# Fitting a helical minibinder to bacteriophage Gp15

The surface that this minibinder covered on the bacteriophage Gp15 protein, from Bacillota, was a hydrophobic patch formed by a helix and its neighbouring loops, with acidic side chains at one edge. The 66-residue binder lay against it mainly through its third helix. All structures and outcomes here were computed rather than measured, so real binding may differ.

Target sequence: MYPTHAEINGEIYPINTDYRVAKECYEIINDDTISDQERALAVIYKLFGFVPLENGEAFLDKASFFLTCGQKQENKSDEPPDFDVNEDEGFIEASFKSCYGVDLDEVNMHWWKFNDLIQGLDKHCILSRVREIRNYDLNEIKDPIQRSKMAEAQERLKLPERISTEEQEKIDEFDALFGGD

Starting binder: SIEKLRERFIEVSLAYMAFKDPDFTPEEREEQREYLKGMDYQELFKLYHEYRTKLKAKREELRRRR

This is the structural model for those sequences.
């Protein structure tokens, strides 16, 4: 059963479970223009609807558990994810339409269900093909021309590790204008 | 530090107020700063988050124009 509440120190708190809320949380997590503490508070706020005055660490643990769909953050993993709910939004929307006949813009959906449906996507849908390209081992391609074409496809589909330097400079200029007024 | 967070929330809120109202004077800015310093944490964070979200949406709009 998909969770709808979190228990923290004997109290029960409802969670904003819609997949769009989780997408916003991941945008916040990846926003390098704000501090770790600001990110944590904003994530808690989006999921629980308020900023706790105490037990913030417990709220953040429950938020992390919810956002990772119940997976423990147990080990350091060097393997990056092969898709991102925000960067791949178009591929995800197209895949849900082609595979399930669902227009994601028109539905409310629990975040865990959204992820289960991602796992269930047909291998021929666009998101699955993008993930396959990202994960392909270039050493398995012996033809140099085909290997180069695959490498070019991988570069075009490469997920950013952080906000680009150009976008960060523009954000800083924008913030400076508002701070200066 | 909680005091640094409150100061950040206040500065972002004042920046949006100045963005929204071109007649926002430095005297009004200081009056609003004192008002915001007295706000409850829940109310201040809620205001900060709403204003930050609107500023981010405007930045995204400007980015798309390029």
């Amino acid at each position: 059963m998909y969770p709808t509440h979190a228990e923290i120190n004997g109290e029960i708190y409802p969670i904003n479970t819609d997949y769009r809320v989780a997408k916003e949380c991941y945008e916040i997590i990846n926003d390098d223009t704000i501090s770790d503490q600001e990110r944590a508070l904003a994530v808690i706020y989006k999921l629980f609807g308020f900023v706790p005055l105490e037990n913030g660490e417990a709220f953040l643990d429950k938020a992390s558990f919810f956002l990772t769909c119940g997976q423990k953050q147990e080990n350091k993993s060097d393997e990056p994810p092969d898709f991102d709910v925000n960067e791949d939004e178009g591929f995800i929307e197209a895949s849900f339409k082609s595979c399930y006949g669902v227009d994601l813009d028109e539905v409310n959906m629990h975040w865990w269900k959204f992820n289960d449906l991602i796992q269930g996507l047909d291998k021929h849908c666009i998101l699955s093909r993008v993930r396959e390209i990202r994960n392909y081992d270039l050493n398995e391609i012996k033809d140099p021309i085909q290997r180069s074409k695959m490498a070019e496809a991988q570069e075009r589909l490469k997920l950013p590790e952080r906000i680009s330097t150009e976008e960060q400079e523009k954000i800083d200029e924008f913030d400076a204008l508002f701070g200066g007024d | 530090s909680i005091e640094k967070l409150r100061e950040r929330f206040i500065e972002v809120s004042l920046a949006y107020m100045a963005f929204k109202d071109p007649d926002f004077t430095p005297e009004e800015r200081e009056e609003q700063r004192e008002y915001l310093k007295g706000m409850d944490y829940q109310e201040l964070f809620k205001l900060y988050h709403e204003y930050r979200t609107k500023l981010k949406a405007k930045r995204e709009e400007l980015r798309r124009r390029r």

At the start, binder Phe45 sat against target Leu41, Ala42, Tyr45 and Val51. To one side, binder Tyr41 and Gln42 met the target loop carrying Val51 and Leu53. To the other, binder His49 rested on target Tyr45 and Lys46, binder Arg8 and Tyr48 engaged target Glu38, and binder Arg52 and Lys56 reached the target loop from Asp31 to Ile34. Each step edited the running best, initially this design.

## Step 1: Lys56→Trp

Predicted affinity fell with Lys56→Trp, in helix 3. The lysine had formed a salt bridge with target Asp31, which a bulky, uncharged indole cannot replace. That loss was a plausible cause, though the variant could not be placed reliably on the target.

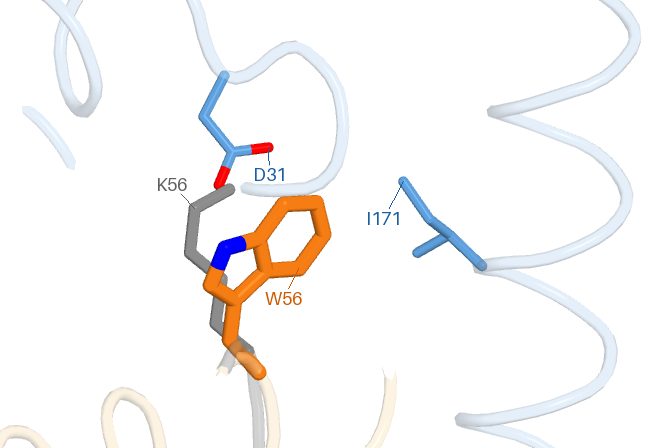
Lys56→Trp overlaid on the earlier pose, with the old side chain gray, the new one orange, and target Asp31 and Ile171 blue. Only one of the repeated predictions is pictured each time, with dashes for its possible hydrogen bonds; the text counts only contacts that most of the models share.

## Step 2: Arg29→Gln and Tyr41→Val

Together, Arg29→Gln and Tyr41→Val left predicted affinity about level, and neither was kept. Binder position 29, in helix 2, had no consistent target contact before or after. Tyr41 had leaned on target Leu53, which the smaller valine only grazed, suggesting that this packing was not essential.

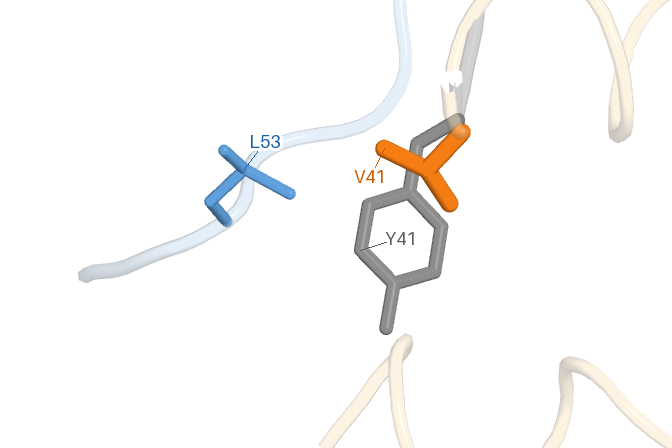
Tyr41→Val beside target Leu53, with the old binder overlaid on the new pose.

## Step 3: Lys56→Leu

Lys56→Leu lowered predicted affinity, and the binding mode became uncertain. Leucine is much smaller than tryptophan but equally unable to pair with target Asp31, so bulk alone seemed an unlikely explanation for the two results.

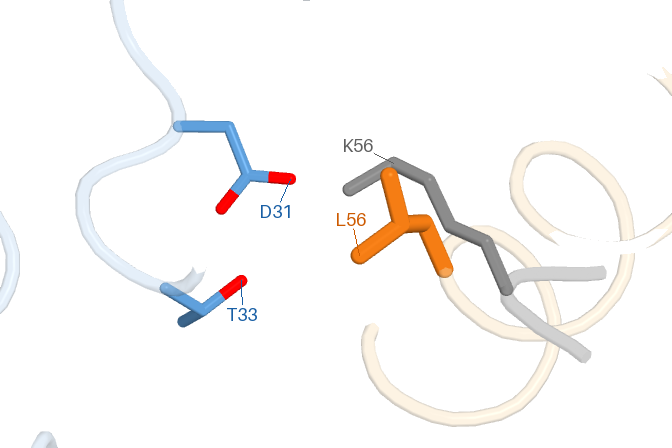
Lys56→Leu with target Asp31 and Thr33.

## Step 4: Ala15→Asp and Lys56→Glu

With Ala15→Asp and Lys56→Glu, predicted affinity fell and no dependable arrangement emerged. Binder Ala15, in helix 1, had made no lasting contact. Glutamate at position 56 would be expected to repel target Asp31, the lysine's former partner, but the effects of the two edits could not be separated.

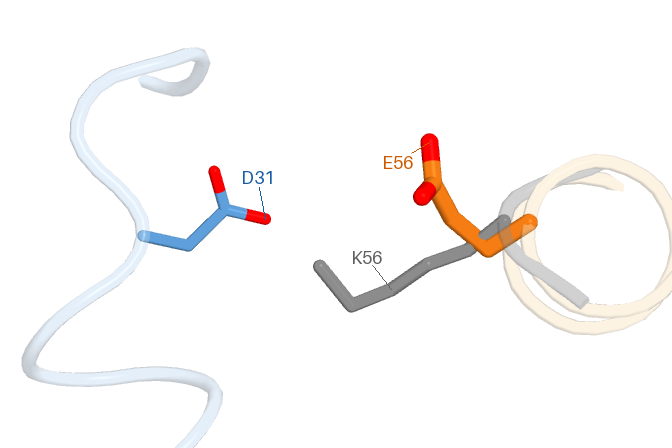
Lys56→Glu near target Asp31, overlaid on the earlier pose.

## Step 5: Arg29→Ile

The single edit Arg29→Ile brought a fall in predicted affinity and left the binder's placement in doubt. The arginine had no regular partner on the target, and glutamine had been tolerated there in step 2. The contacts did not explain this result.

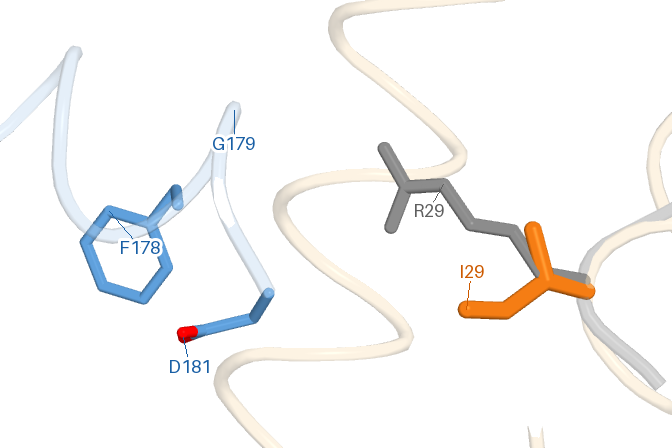
Arg29→Ile overlaid on the earlier pose, with target Phe178, Gly179 and Asp181.

## Step 6: Ala15→Leu, Ala18→Gly, Pro26→Asp and Tyr51→Asp

Combining Ala15→Leu, Ala18→Gly, Pro26→Asp and Tyr51→Asp left predicted affinity essentially unchanged. These positions, spread over all three helices, did not steadily engage the target in either design, which fitted the neutral outcome. The starting binder remained the running best.

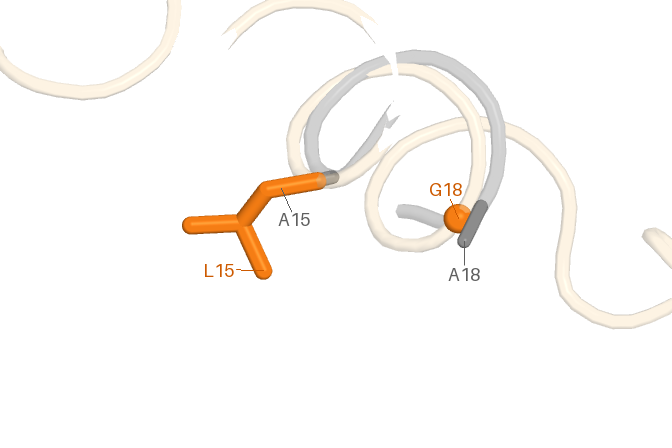
Ala15→Leu and Ala18→Gly, with the old binder overlaid on the new pose and no target residue near enough to draw.

## Step 7: Gln42→Tyr and Arg52→Gly

Gln42→Tyr with Arg52→Gly sent predicted affinity sharply down. Binder Gln42 had touched target Val51 and hydrogen-bonded to its backbone, while binder Arg52 had hydrogen-bonded to target Thr33 and lain against Ile34. Glycine offers no side chain and tends to destabilize helices, and tyrosine may not have reproduced the amide's bond. With no trustworthy pose for the variant, either edit could have been responsible.

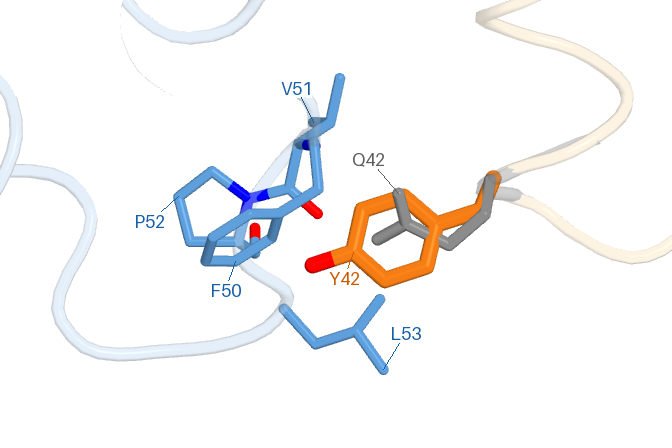
Gln42→Tyr overlaid on the earlier pose, beside target Phe50, Val51, Pro52 and Leu53.

## Step 8: Gln42→Asn

Gln42→Asn sent predicted affinity sharply up, making this variant the running best. Asparagine preserved the hydrogen bond to the backbone of target Val51, but its packing moved from Val51 to Phe50. It carries the same amide on a chain one methylene shorter, which probably let helix 3 settle more comfortably against this loop.

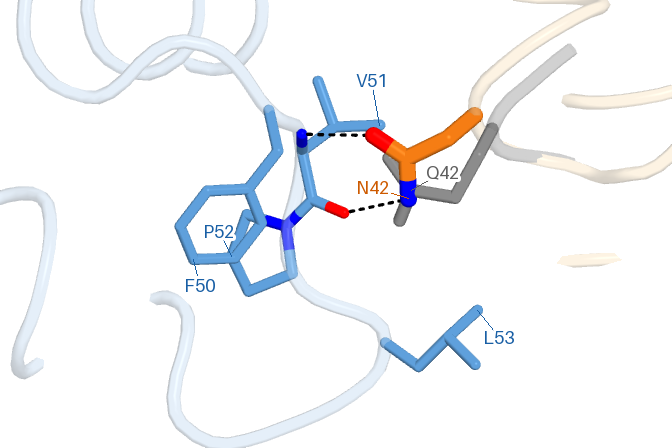
Gln42→Asn beside target Phe50, Val51, Pro52 and Leu53.

## Step 9: Tyr48→Arg and Lys56→Arg

After Tyr48→Arg and Lys56→Arg, predicted affinity fell steeply and the complex was poorly defined. Binder Tyr48 had hydrogen-bonded to target Glu38, and binder Lys56 had paired with target Asp31. Arginine complements both acids in charge, so shape or reach presumably mattered at one or both sites.

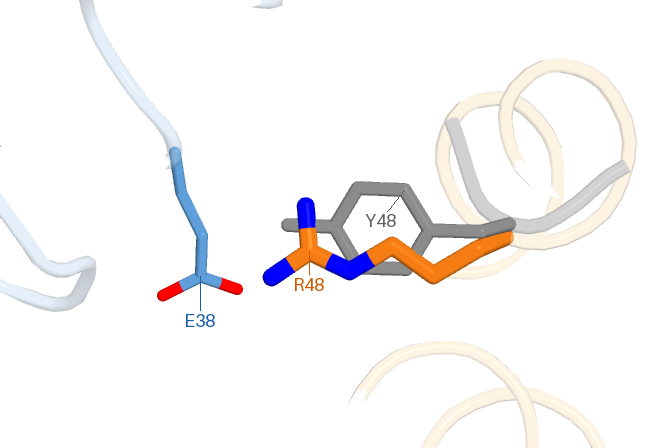
Tyr48→Arg near target Glu38, overlaid on the earlier pose.

## Step 10: His49→Trp

Predicted affinity fell with His49→Trp. In the running best, this helix 3 histidine rested on target Tyr45, whereas tryptophan lay against target Ile28 and Ala42. Binder Leu5 also lost its contact with target Leu41. The large ring may have reached its new partners only by disturbing the surrounding fit.

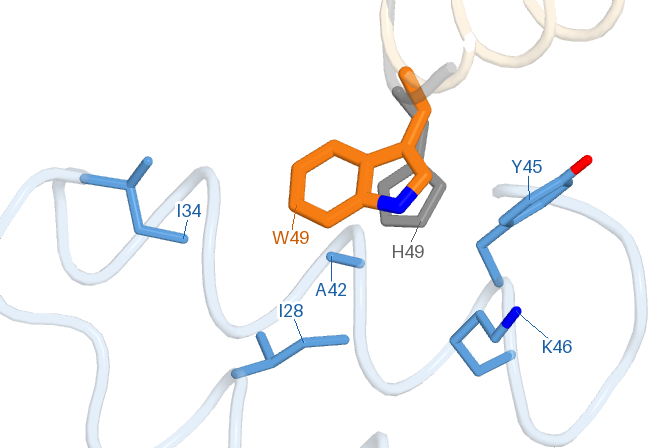
His49→Trp among target Ile28, Ile34, Ala42, Tyr45 and Lys46.

## Step 11: Leu5→Phe and Lys46→Ala

Pairing Leu5→Phe with Lys46→Ala reduced predicted affinity. In helix 1, phenylalanine retained the leucine's contacts with target Gln37 and Leu41 and added Glu38. In helix 3, alanine still touched target Tyr45, as the lysine had. Neither position lost a partner, so the contacts gave no clear reason for the fall.

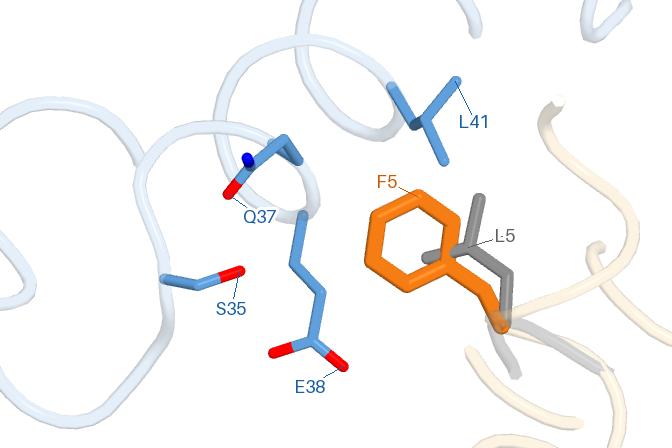
Leu5→Phe with target Ser35, Gln37, Glu38 and Leu41, the old binder overlaid on the new pose.

## Step 12: His49→Phe and Arg52→Tyr

With His49→Phe and Arg52→Tyr, predicted affinity rose, and both edits joined Asn42 in the running best. Binder Phe49 held on to target Tyr45, unlike the tryptophan, while adding target Ile28, Ala42 and Lys46. Its nonpolar ring appeared well sized for this largely hydrophobic site.

Binder Tyr52 gave up the arginine's hydrogen bonding to target Thr33, stayed against Ile34, and both touched and hydrogen-bonded to Asp31. Elsewhere, binder Leu5 slipped off target Gln37. The gain could have come from either edit or both.

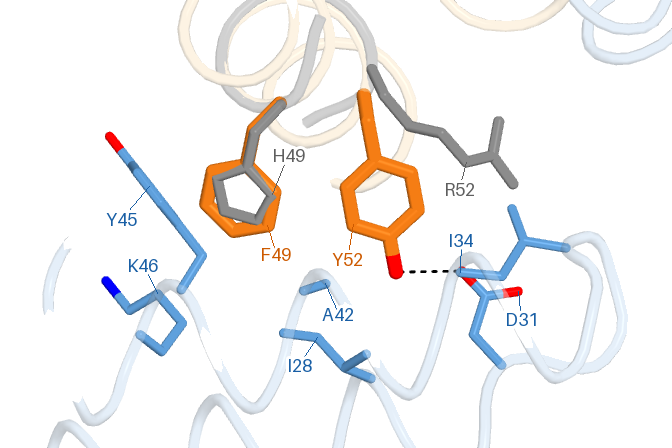
His49→Phe and Arg52→Tyr with target Ile28, Asp31, Ile34, Ala42, Tyr45 and Lys46, the old binder overlaid on the new pose.

## Step 13: Ala15→Leu

On its own, Ala15→Leu caused a large fall in predicted affinity. Neither side chain made persistent contact with the target, leaving the loss unexplained. The same edit had been part of a neutral combination in step 6, so its effect may have depended on the rest of the sequence.

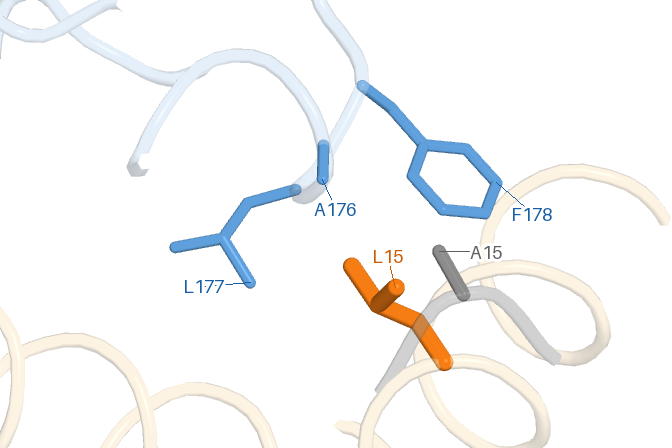
Ala15→Leu with target Ala176, Leu177 and Phe178.

## Step 14: Phe19→Tyr, Asn42→Gln, Leu55→Asp and Lys56→Glu

The set Phe19→Tyr, Asn42→Gln, Leu55→Asp and Lys56→Glu cut predicted affinity heavily, and the binder shifted on the target. Binder Gln42 still bonded to the backbone of target Val51, but it reversed the favorable edit of step 8. Binder Glu56 lost the lysine's salt bridge to target Asp31 and its hydrogen bond to the backbone of target Glu27. Positions 19 and 55 had no stable contacts in either design, making 42 and 56 the likelier causes, though neither was isolated here.

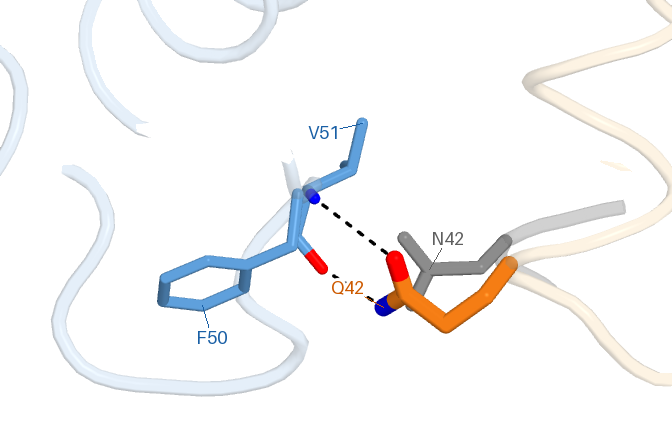
Asn42→Gln beside target Phe50 and Val51.

## Step 15: Lys46→Arg, Tyr48→Arg, Phe49→Trp and Arg59→Glu

When Lys46→Arg, Tyr48→Arg, Phe49→Trp and Arg59→Glu went into helix 3, predicted affinity plunged and no convincing complex formed. Binder Lys46 and Arg59 had only brushed target Tyr45 and Thr33, respectively. More was at stake in binder Tyr48's hold on target Glu38 and binder Phe49's broad packing. Both of those replacements had appeared in earlier losses, which made them reasonable suspects.

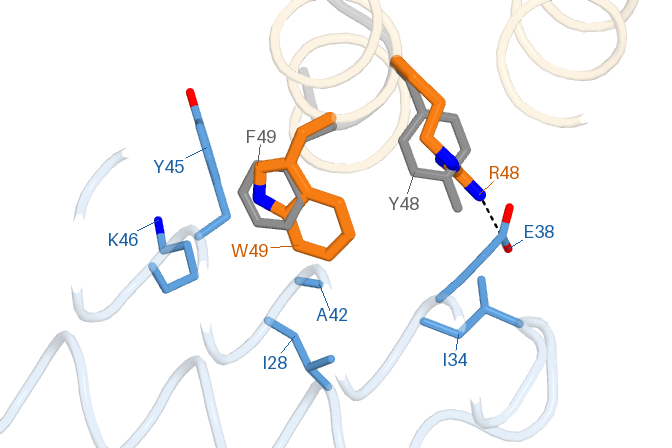
Phe49→Trp and Tyr48→Arg with target Ile28, Ile34, Glu38, Ala42, Tyr45 and Lys46.

## Step 16: Glu11→Ser and Lys46→Leu

Glu11→Ser and Lys46→Leu produced a steep fall in predicted affinity, with the binder's position unresolved. Binder Glu11, in helix 1, had lacked a steady target partner, and binder Lys46 had only skimmed target Tyr45. Such sparse contacts could not account for so large a change.

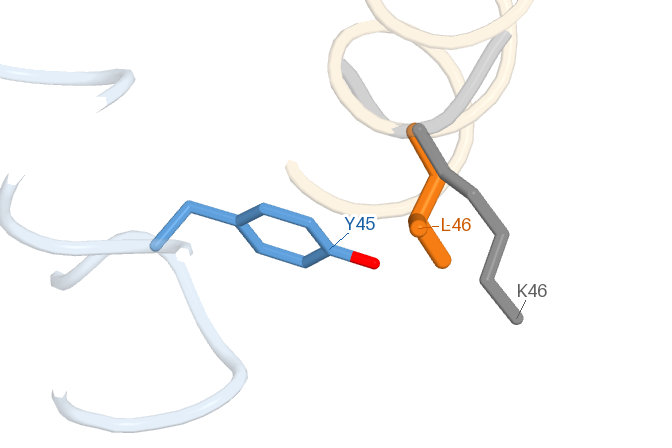
Lys46→Leu beside target Tyr45.

## Step 17: Ile2→Thr, Lys4→Ala, Ala15→Leu and Tyr51→Ser

Combining Ile2→Thr, Lys4→Ala, Ala15→Leu and Tyr51→Ser raised predicted affinity, and all four entered the running best. Binder position 2 lost a faint contact with target Leu53, while positions 4 and 51 still had no consistent partner. Binder Leu15 now grazed target Phe178, Gly179 and Gly180, but it had been strongly unfavorable alone in step 13. The gain belonged to the combination, and the contacts did little to explain it.

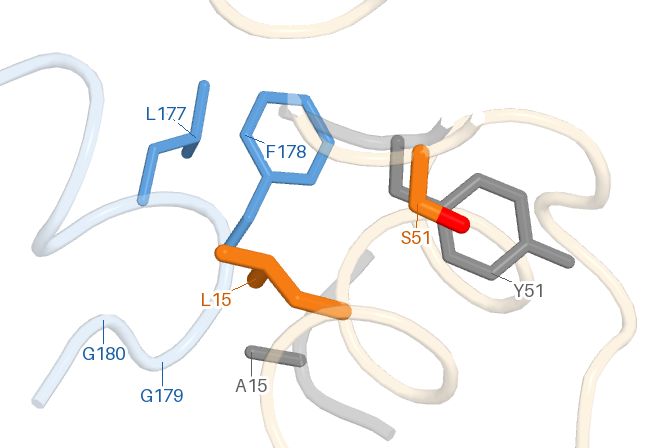
Ala15→Leu and Tyr51→Ser with target Leu177, Phe178, Gly179 and Gly180.

## Step 18: Tyr41→Thr and Tyr52→Gln

Following Tyr41→Thr and Tyr52→Gln, predicted affinity fell sharply. Binder Thr41 kept target Leu53 but lost Val51. Binder Gln52 lost the tyrosine's hydrogen bond and packing with target Asp31, and scarcely reached Ile34 and Glu38. The binder also moved, bringing its Leu5 back onto target Gln37. Since a smaller residue at 41 had been tolerated in step 2, losing Tyr52 was the likelier cause, although that earlier sequence was different.

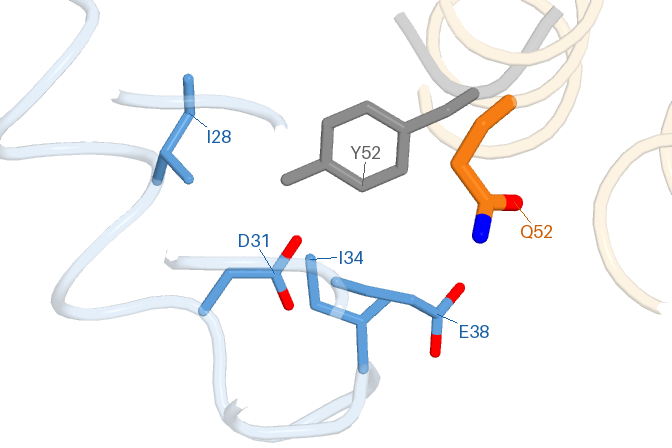
Tyr52→Gln with target Ile28, Asp31, Ile34 and Glu38.

## The overall best design

The design from step 17 finished best, with a confidently modelled interface and predicted affinity far above the start. It carried Ile2→Thr, Lys4→Ala, Ala15→Leu, Gln42→Asn, His49→Phe, Tyr51→Ser and Arg52→Tyr.

Final binder: STEALRERFIEVSLLYMAFKDPDFTPEEREEQREYLKGMDYNELFKLYFESYTKLKAKREELRRRR

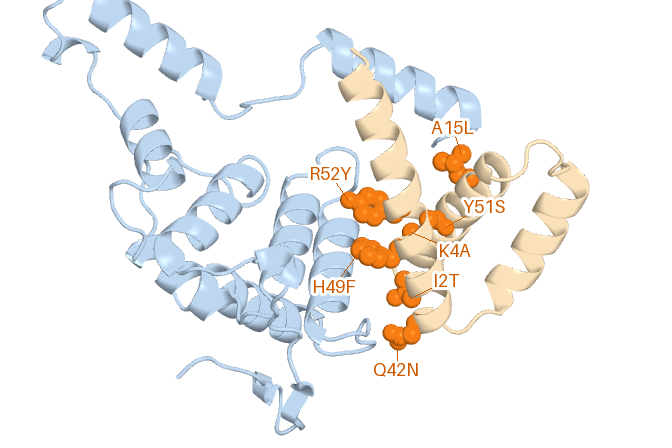
The whole final complex, with the target pale blue, the binder pale orange and the side chains that differ from the start as orange spheres.

## What this target wants from a binder

The predictions favored an aromatic face on helix 3 with polar anchors at either end. At the centre, binder Phe45 (never edited) and Phe49 covered the hydrophobic patch around target Ala42 and Tyr45. At one end, the short amide of binder Asn42 bonded to the backbone of target Val51 and gave the clearest gain from a single edit. Toward the other, binder Tyr48 and Tyr52 combined ring packing with hydrogen bonds to target Glu38 and Asp31, while binder Arg8 and Lys56, respectively, formed salt bridges with those same acids.

Around this core, binder Leu5, Phe19, Tyr41, Lys46, Leu55 and Arg59 met target Leu41, Phe178, Leu53, Tyr45, Phe174 and Thr33, in that order, though no step isolated their value.

The predictions argued against lengthening binder Asn42 to glutamine, putting tryptophan at 49 or replacing Lys56. Variants that removed binder Tyr48 or Tyr52 also fared poorly, always alongside other edits. Even binder positions with little target contact, such as 15 and 29, could lower predicted affinity, so edits there are best judged in the full sequence that will carry them.